# Side-chain swaps in a nanobody against a PTS sugar transporter subunit IIA

The starting design is a 112-residue nanobody modelled against PTS sugar transporter subunit IIA from *Anaerococcus*, lying across a patch of loops and an adjoining helix. Its structures are computed, and every gain, loss or tie in binding is likewise an estimate rather than a measurement.

Target sequence: MLSDILFLERMSKVDKVNDWETAIEIATKPLIDDESVKSEYVNDMISSINKYGPYIVIDDYIAIPHAISEENVNKQSMSLLSIKEPVDLLGNPVKLFIVLAPEDRDSHMQSLAELSELLMDEEKKDIFINGSLEEINELIKKGA

Starting design: EVQLVESGGGLVQAGGSLRLSCVASGIITDYNDLAWYRQPPGNERDWVATIWFAFTTSADSVKGRFTVSRDNAKNTLYLQMNSLEPEDTATYYCWDKDNEIWGQGTLVTVSS

Folding the sequences together gives this model.
Amino acid sequence: MLSDILFLERMSKVDKVNDWETAIEIATKPLIDDESVKSEYVNDMISSINKYGPYIVIDDYIAIPHAISEENVNKQSMSLLSIKEPVDLLGNPVKLFIVLAPEDRDSHMQSLAELSELLMDEEKKDIFINGSLEEINELIKKGA
Amino acid sequence: EVQLVESGGGLVQAGGSLRLSCVASGIITDYNDLAWYRQPPGNERDWVATIWFAFTTSADSVKGRFTVSRDNAKNTLYLQMNSLEPEDTATYYCWDKDNEIWGQGTLVTVSS
Repeated sequence: MLSDILFLERMSKVDKVNDWETAIEIATKPLIDDESVKSEYVNDMISSINKYGPYIVIDDYIAIPHAISEENVNKQSMSLLSIKEPVDLLGNPVKLFIVLAPEDRDSHMQSLAELSELLMDEEKKDIFINGSLEEINELIKKGA
Repeated sequence: EVQLVESGGGLVQAGGSLRLSCVASGIITDYNDLAWYRQPPGNERDWVATIWFAFTTSADSVKGRFTVSRDNAKNTLYLQMNSLEPEDTATYYCWDKDNEIWGQGTLVTVSS
């Protein structure tokens, strides 16, 4: 369930960040702190974007940074950073960074299907982008 | 050991359409990051479009004209290219990030 891997303690809200690399670092911090990922996972995600471009920007204002890293992911997890002022990600304004740390390629990740359904709904998507962390958390729990 | 084979390229007049296919020799799932890139003659390889789960995104230069899709049952990635312009002339490559492999490319030439 999405609420099992993405919950309030893994969510952050800030007014502004200097750049998209810093946004990914801030977004990943809760997962580093609870040992779900190693700090090197931040570099894995940034390196992939630098090499291949902004392929992780999935909609207006929304990015889902992720990499496959058996060495740097200890357990399946997600985190979320909401930013009031858009940050530029290679020509794409982003306000919502959802970090995904997959444990392996084989998916038990019905959580991604839940997230996809929430973000396909325009009203719920707006809450993710512009709402409070508490509003976002209630959407995730209700959709479970 | 996964291999990617592109097809569907060719010569088309400006304003025309083409549909590119990329068949994978291995299993494709929703978790695979799959993308199209293109390399114009004498230039670097540029990102065109990405698909992951139900999410699609594309470069500004092709937004509204090119649509990426896939059929997991056929292990195939598609690029529907409409309203083609001479500037779209390039070799088009499919890419699987998770396996770190590229196809060999299919040439698209758009004449004026």

Numbering is sequential along each chain, not by an antibody scheme. The nanobody's CDR2 aromatics, Trp52, Phe53 and Phe55, cover a largely hydrophobic target surface including Ile58, Ile64, Leu112 and Leu119. Its framework meets target Tyr52, Pro54 and Tyr55, while CDR1 reaches target His66 and CDR3 reaches target Arg105. Each trial modifies the parent sequence, meaning the best design so far.

## Trial 1: T50S, W52A

In CDR2, Thr50 rests on target Tyr55, and Trp52 on target Ile64, His66, Leu100 and Leu112. With both swaps in place, predicted binding is far weaker than for the parent sequence. No reliable pose emerges, plausibly because too much hydrophobic bulk is removed.

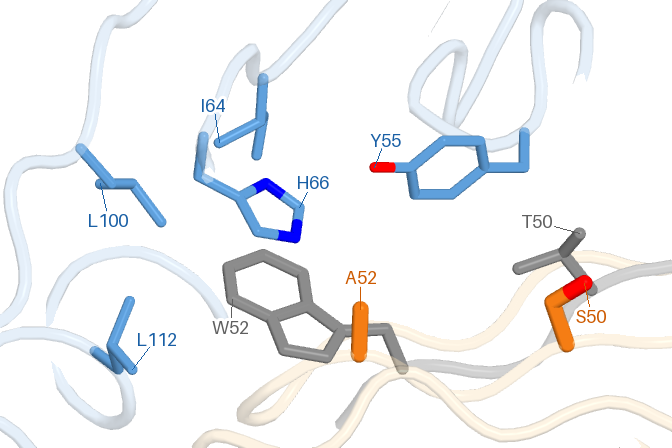
W52A and T50S near target Tyr55, Ile64 and Leu112, with old side chains gray, new ones orange and target residues blue. Dashes in these pictures mark polar contacts in a single prediction; the text follows the consensus of the predictions, so the two can differ.

## Trial 2: W52L, F55L

Leucines replace Trp52 and Phe55, the latter touching target Ile58, Ile64, Ser116 and Leu119. The prediction is flat, and the parent stays. Leu52 keeps only target Leu112, and Leu55 loses target Ile64. A new hydrogen bond from Thr50 to the target Tyr55 backbone and a Lys63 salt bridge to target Asp60 may compensate.

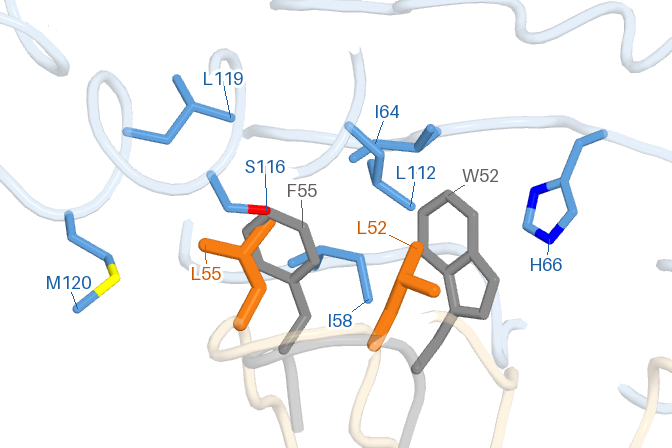
F55L and W52L near target Ile58, Ile64 and Leu112.

## Trial 3: T50A, F53M, W95S, N99S

Thr50, Phe53 and Trp95 contact target Tyr55, Leu112 and Tyr52 respectively, and Asn99 hydrogen-bonds to target Arg105. The variant is predicted to associate about as readily as the parent and is set aside. Flexible, nonpolar Met53 still covers target Leu112, while the other replacements largely let go. Lys97 gains a possibly offsetting hydrogen bond to target Tyr55.

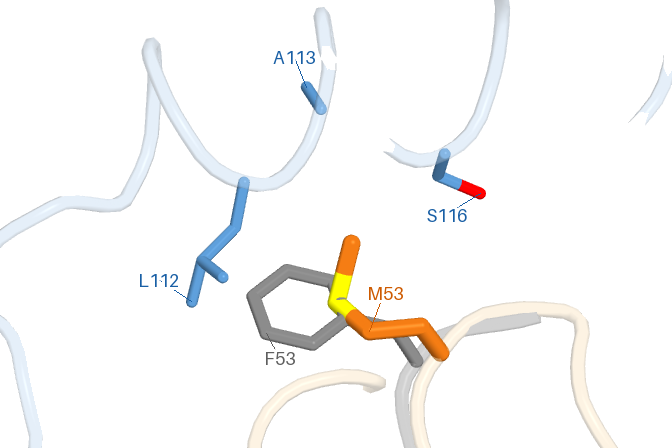
F53M near target Leu112, Ala113 and Ser116.

## Trial 4: F53R, W95Y, D98A, N99T

These swaps alter Phe53 on target Leu112, Trp95 on target Tyr52, and Asp98 and Asn99, which both hydrogen-bond to target Arg105. Together they make modelled binding far weaker, with no dependable pose. Charged arginine may suit the leucine surface poorly, though its effect is not isolated.

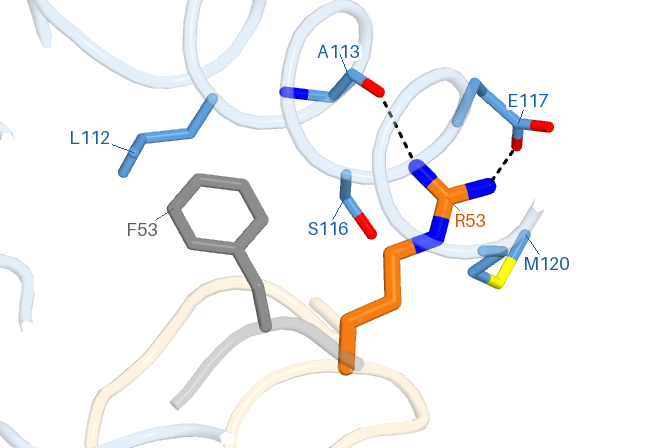
F53R near target Leu112, Ser116 and Glu117.

## Trial 5: T50S, F55P

Thr50, against target Tyr55, becomes serine, and Phe55, between target Ile58 and Leu119, becomes proline. Predicted binding is sharply down, and the pose is unresolved. Proline could distort CDR2, although T50S, shared with trial 1, may also contribute.

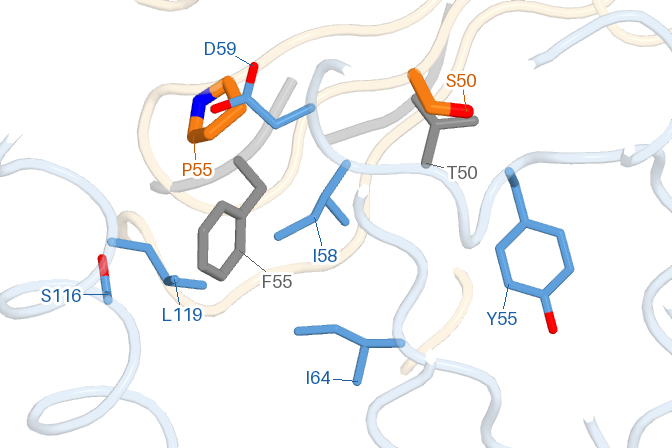
F55P and T50S near target Tyr55, Ile58 and Leu119.

## Trial 6: W52Q, K97I, D98Y, N99W

Trp52 sits by target Ile64, Lys97 on target Tyr55, and Asp98 and Asn99 at target Arg105. The variant is expected to associate about as readily as the parent, which is retained. Gln52 hydrogen-bonds to the target Tyr55 backbone, Ile97 meets target Tyr52 and Tyr55, and both new aromatics lie against target Arg105. The extra CDR3 packing may balance the lost tryptophan.

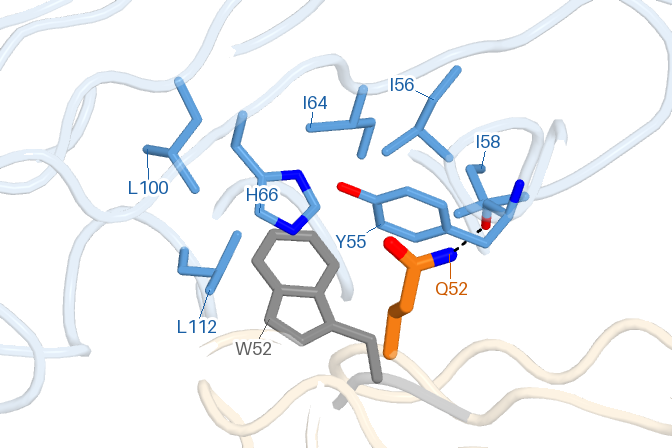
W52Q near target Tyr55, Ile64 and His66.

## Trial 7: F55L, T56V

Phe55 spans target Ile58, Ile64, Ser116 and Leu119, whereas Thr56 only grazes target Ile58. With these swaps, computed binding is weaker than for the parent. Leu55 trades target Ile64 for Met120, and Val56 remains peripheral. Asp33 and Tyr37 lose packing against the target's tyrosines, perhaps explaining the decline.

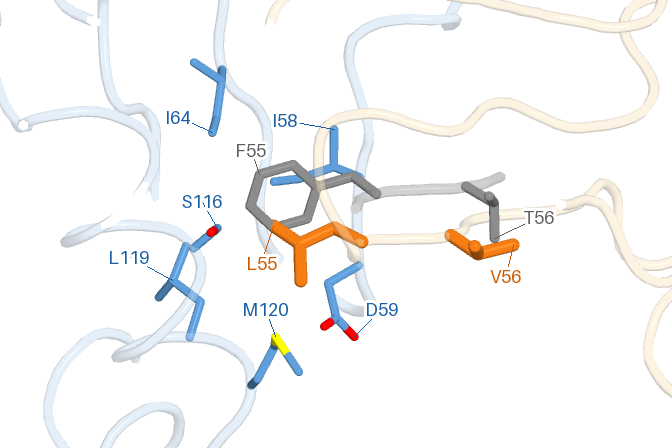
F55L and T56V near target Ile58, Leu119 and Met120.

## Trial 8: T50L, W52S, F53I, F55L

Thr50, on target Tyr55, changes along with the CDR2 aromatics covering target Ile64, Leu112 and Leu119. Predicted binding falls steeply, and no convincing pose remains. Removing all these rings together probably leaves the hydrophobic patch poorly filled.

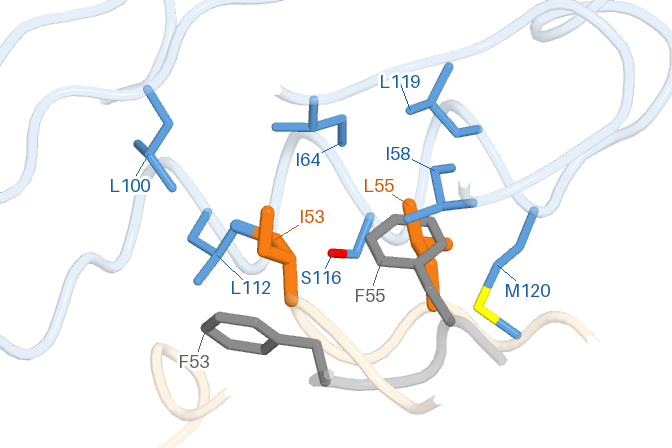
F55L and F53I near target Ile58, Leu112 and Leu119.

## Trial 9: D33H, T50E, T56K, D98S

Asp33 hydrogen-bonds to target His66, Thr50 touches target Tyr55, Thr56 skims target Ile58, and the Asp98 backbone bonds to target Arg105. The variant is predicted to associate less readily than the parent. Its pose is uncertain, so burial of charged Glu50 is only a candidate explanation.

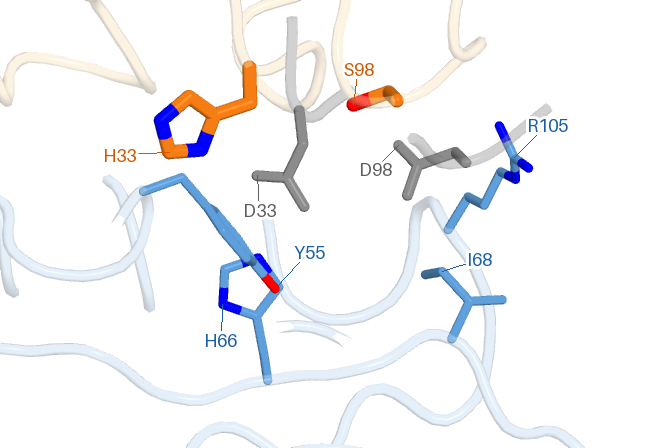
D33H and D98S near target His66 and Arg105.

## Trial 10: I28N, N99R

Ile28 in CDR1 has no lasting target contact, and Asn99 in CDR3 hydrogen-bonds to target Arg105. With both swaps, predicted binding is far stronger, and this becomes the parent sequence. Asn28 stays clear and Arg99 merely brushes target Arg105, so their own contacts do not explain the gain. It may be indirect: Thr50 now bonds to the target Tyr55 backbone and Trp52 reaches target Ile58 and Ser116, although Tyr31 loses packing.

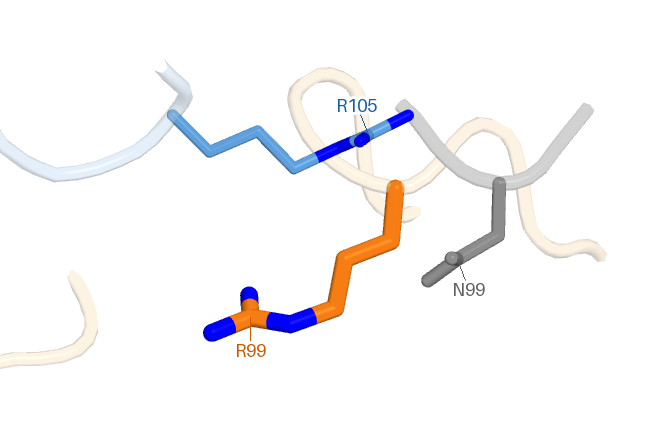
N99R beside target Arg105.

## Trial 11: W52F, F55L

In the new parent, Trp52 touches target Ile58, Ile64, Leu112, Leu115 and Ser116, and Phe55 touches target Ile58, Asp59, Ser116, Leu119 and Met120. Predicted binding is level, so neither swap is kept. Phe52 loses only target Leu115, while Leu55 holds the helix but releases the loop. Smaller hydrophobes apparently cover enough of the patch.

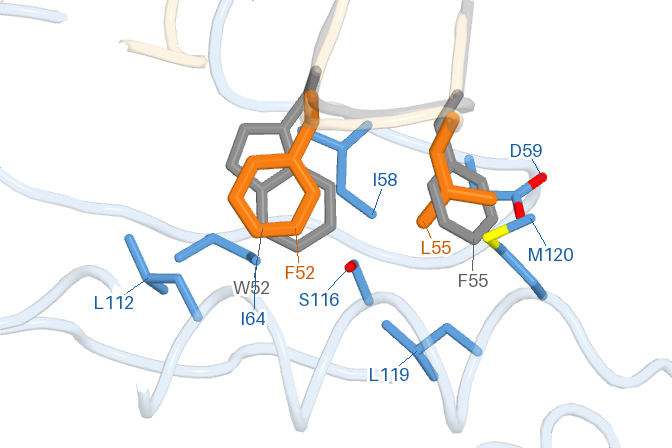
F55L and W52F near target Ile58, Leu112 and Leu119.

## Trial 12: F53N, F55I, K97W, E100S

Phe53 and Phe55 lie along the target helix, Lys97 hydrogen-bonds to target His66, and Glu100 grazes target Tyr52. The variant is expected to associate less readily than the parent. Ile55 keeps most contacts and Trp97 adds hydrogen bonds to target Ser48 and Tyr55. However, polar Asn53 abandons target Leu112 and Ala113, and Thr57 loses target Val57, losses that seem to outweigh the gains.

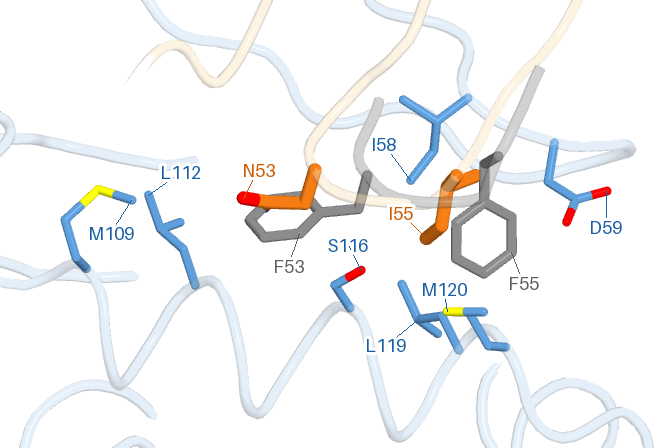
F55I and F53N near target Leu112, Ser116 and Leu119.

## Trial 13: D33F, W52F, A54G, K97A

Asp33 now lacks a stable contact, Trp52 covers target Ile58, Ile64 and the helix, Ala54 touches target Met120, and Lys97 meets target Tyr55 and His66. Predicted binding is sharply up, and all four swaps carry forward. Phe33 packs against target Ile58, Ile64 and His66, and Phe52 keeps both isoleucines and Leu112. Gly54 recedes, Ala97 retains target Tyr55, and Asp98 takes over hydrogen bonding to target His66. Exchanging an idle charge for a ring on hydrophobic surface plausibly helps, though no swap is tested alone.

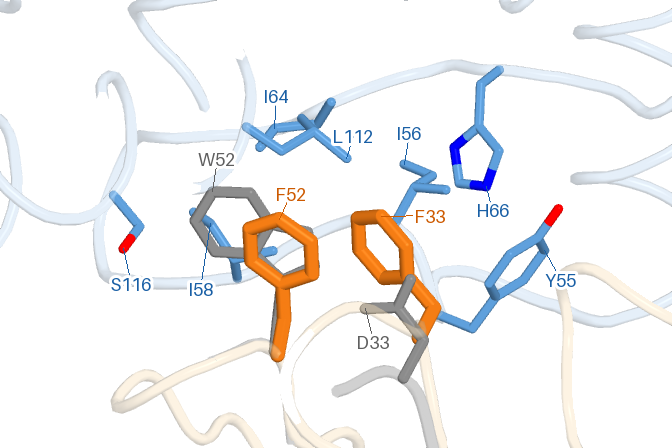
W52F and D33F near target Ile58, Ile64 and His66.

## Trial 14: F33W, T50Y, F52L, W95F

Phe33 and Phe52 share target Ile58 and Ile64, Thr50 bonds to the target Tyr55 backbone, and Trp95 touches target Tyr52 and Tyr55. With these swaps, modelled binding is far weaker than for the parent. Trp33 loses target Ile58, Leu52 hardly engages, and Phe95 keeps only target Tyr52. Tyr50 bonds to the target Val57 backbone in place of Thr57, and Trp47 disengages, suggesting that the larger rings crowd the interface.

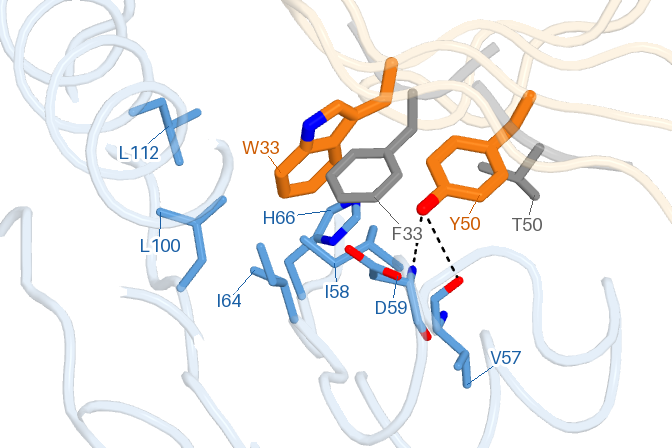
F33W and T50Y near target Val57, Ile58 and His66.

## Trial 15: F52Y, F53M, F55W, T57V

The CDR2 phenylalanines cover the target's isoleucines and helix, and Thr57 hydrogen-bonds to the target Val57 backbone. Computed binding drops steeply. Tyr52 retains only target Leu112, Met53 scarcely reaches the helix, and Trp55 loses target Asp59 and Met120. The binder's Val57 has no hydroxyl, and the bond disappears. Hydrophobicity without fit seems insufficient.

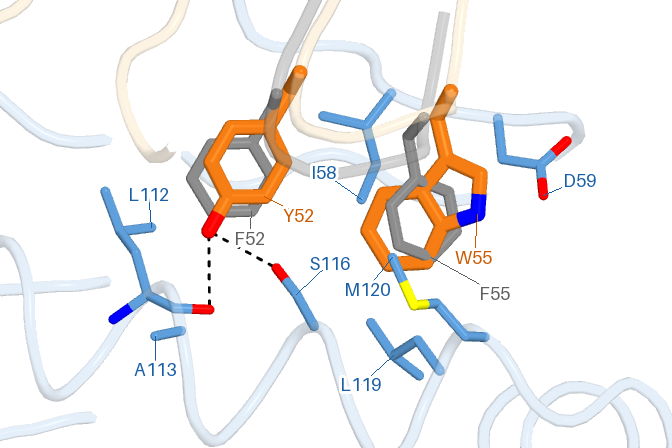
F55W and F52Y near target Ile58, Leu112 and Leu119.

## Trial 16: F33Y, T50D, F55D, T57S

Phe33 and Phe55 flank target Ile58, while Thr50 and Thr57 bond to the target backbone. The variant is predicted to associate far less readily than the parent. The pose shifts, Tyr33 moves to target Tyr55, and Asp50 and Ser57 lose stable contact. Asp55 sits near target Asp59, where like charges probably repel.

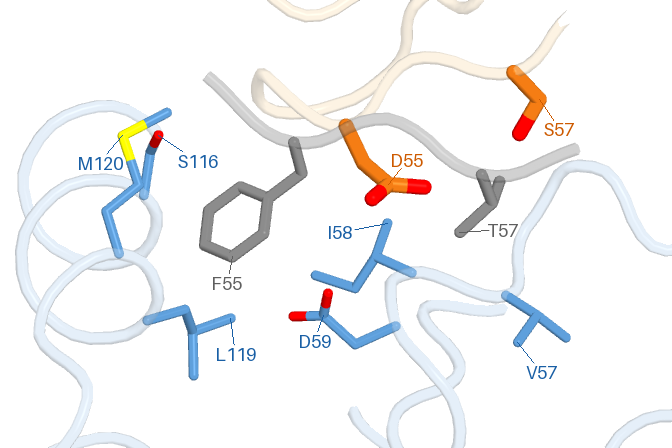
F55D and T57S near target Val57, Ile58 and Asp59.

## Trial 17: F55Q, R99T

Phe55 bridges the target's Ile58 loop and helix, and Arg99 now rests on target Arg105. With both swaps, predicted binding is about the same, and the parent stands. Gln55 keeps target Ile58 and Asp59 and hydrogen-bonds to the side chain and backbone of target Ser116, perhaps replacing the lost packing. Thr99 makes only glancing contact, and Asp98 loses its bond to target His66.

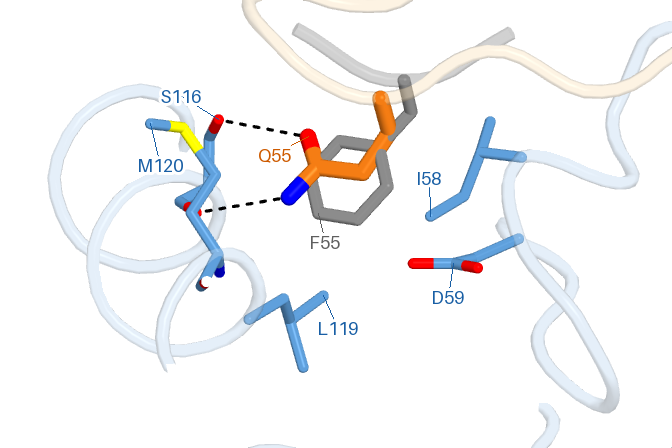
F55Q near target Ile58, Asp59 and Ser116.

## What the target wants

The best design comes from trial 13 and carries I28N, D33F, W52F, A54G, K97A and N99R. It has a confidently modelled interface and is predicted to bind far better than the start.

Final design: EVQLVESGGGLVQAGGSLRLSCVASGINTDYNFLAWYRQPPGNERDWVATIFFGFTTSADSVKGRFTVSRDNAKNTLYLQMNSLEPEDTATYYCWDADREIWGQGTLVTVSS

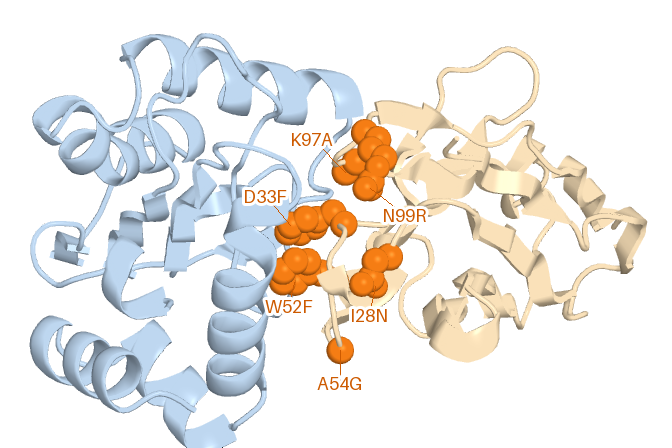
The final complex, with the target pale blue, the binder pale orange and side chains that differ from the start as orange spheres.

The predictions favor phenylalanines at binder positions 33, 52 and 53, covering target Ile58, Ile64, His66 and Leu112. Position 55 can take phenylalanine or a neutral glutamine that bonds to target Ser116. Threonines at 50 and 57 supply hydrogen bonds to the target backbone, while Tyr37, Trp47, Trp95 and Trp102 hold the loop bearing target Tyr52 and Tyr55. In CDR3, alanine suffices at 97, Asp98 links target His66 and Arg105, and position 99 tolerates varied side chains.

The predictions disfavor designs with bulk or charge at binder position 50, very small residues at 52, proline or an acid at 55, or wholesale replacement of the CDR2 rings. Because every trial combines swaps, these preferences for individual positions remain inferences.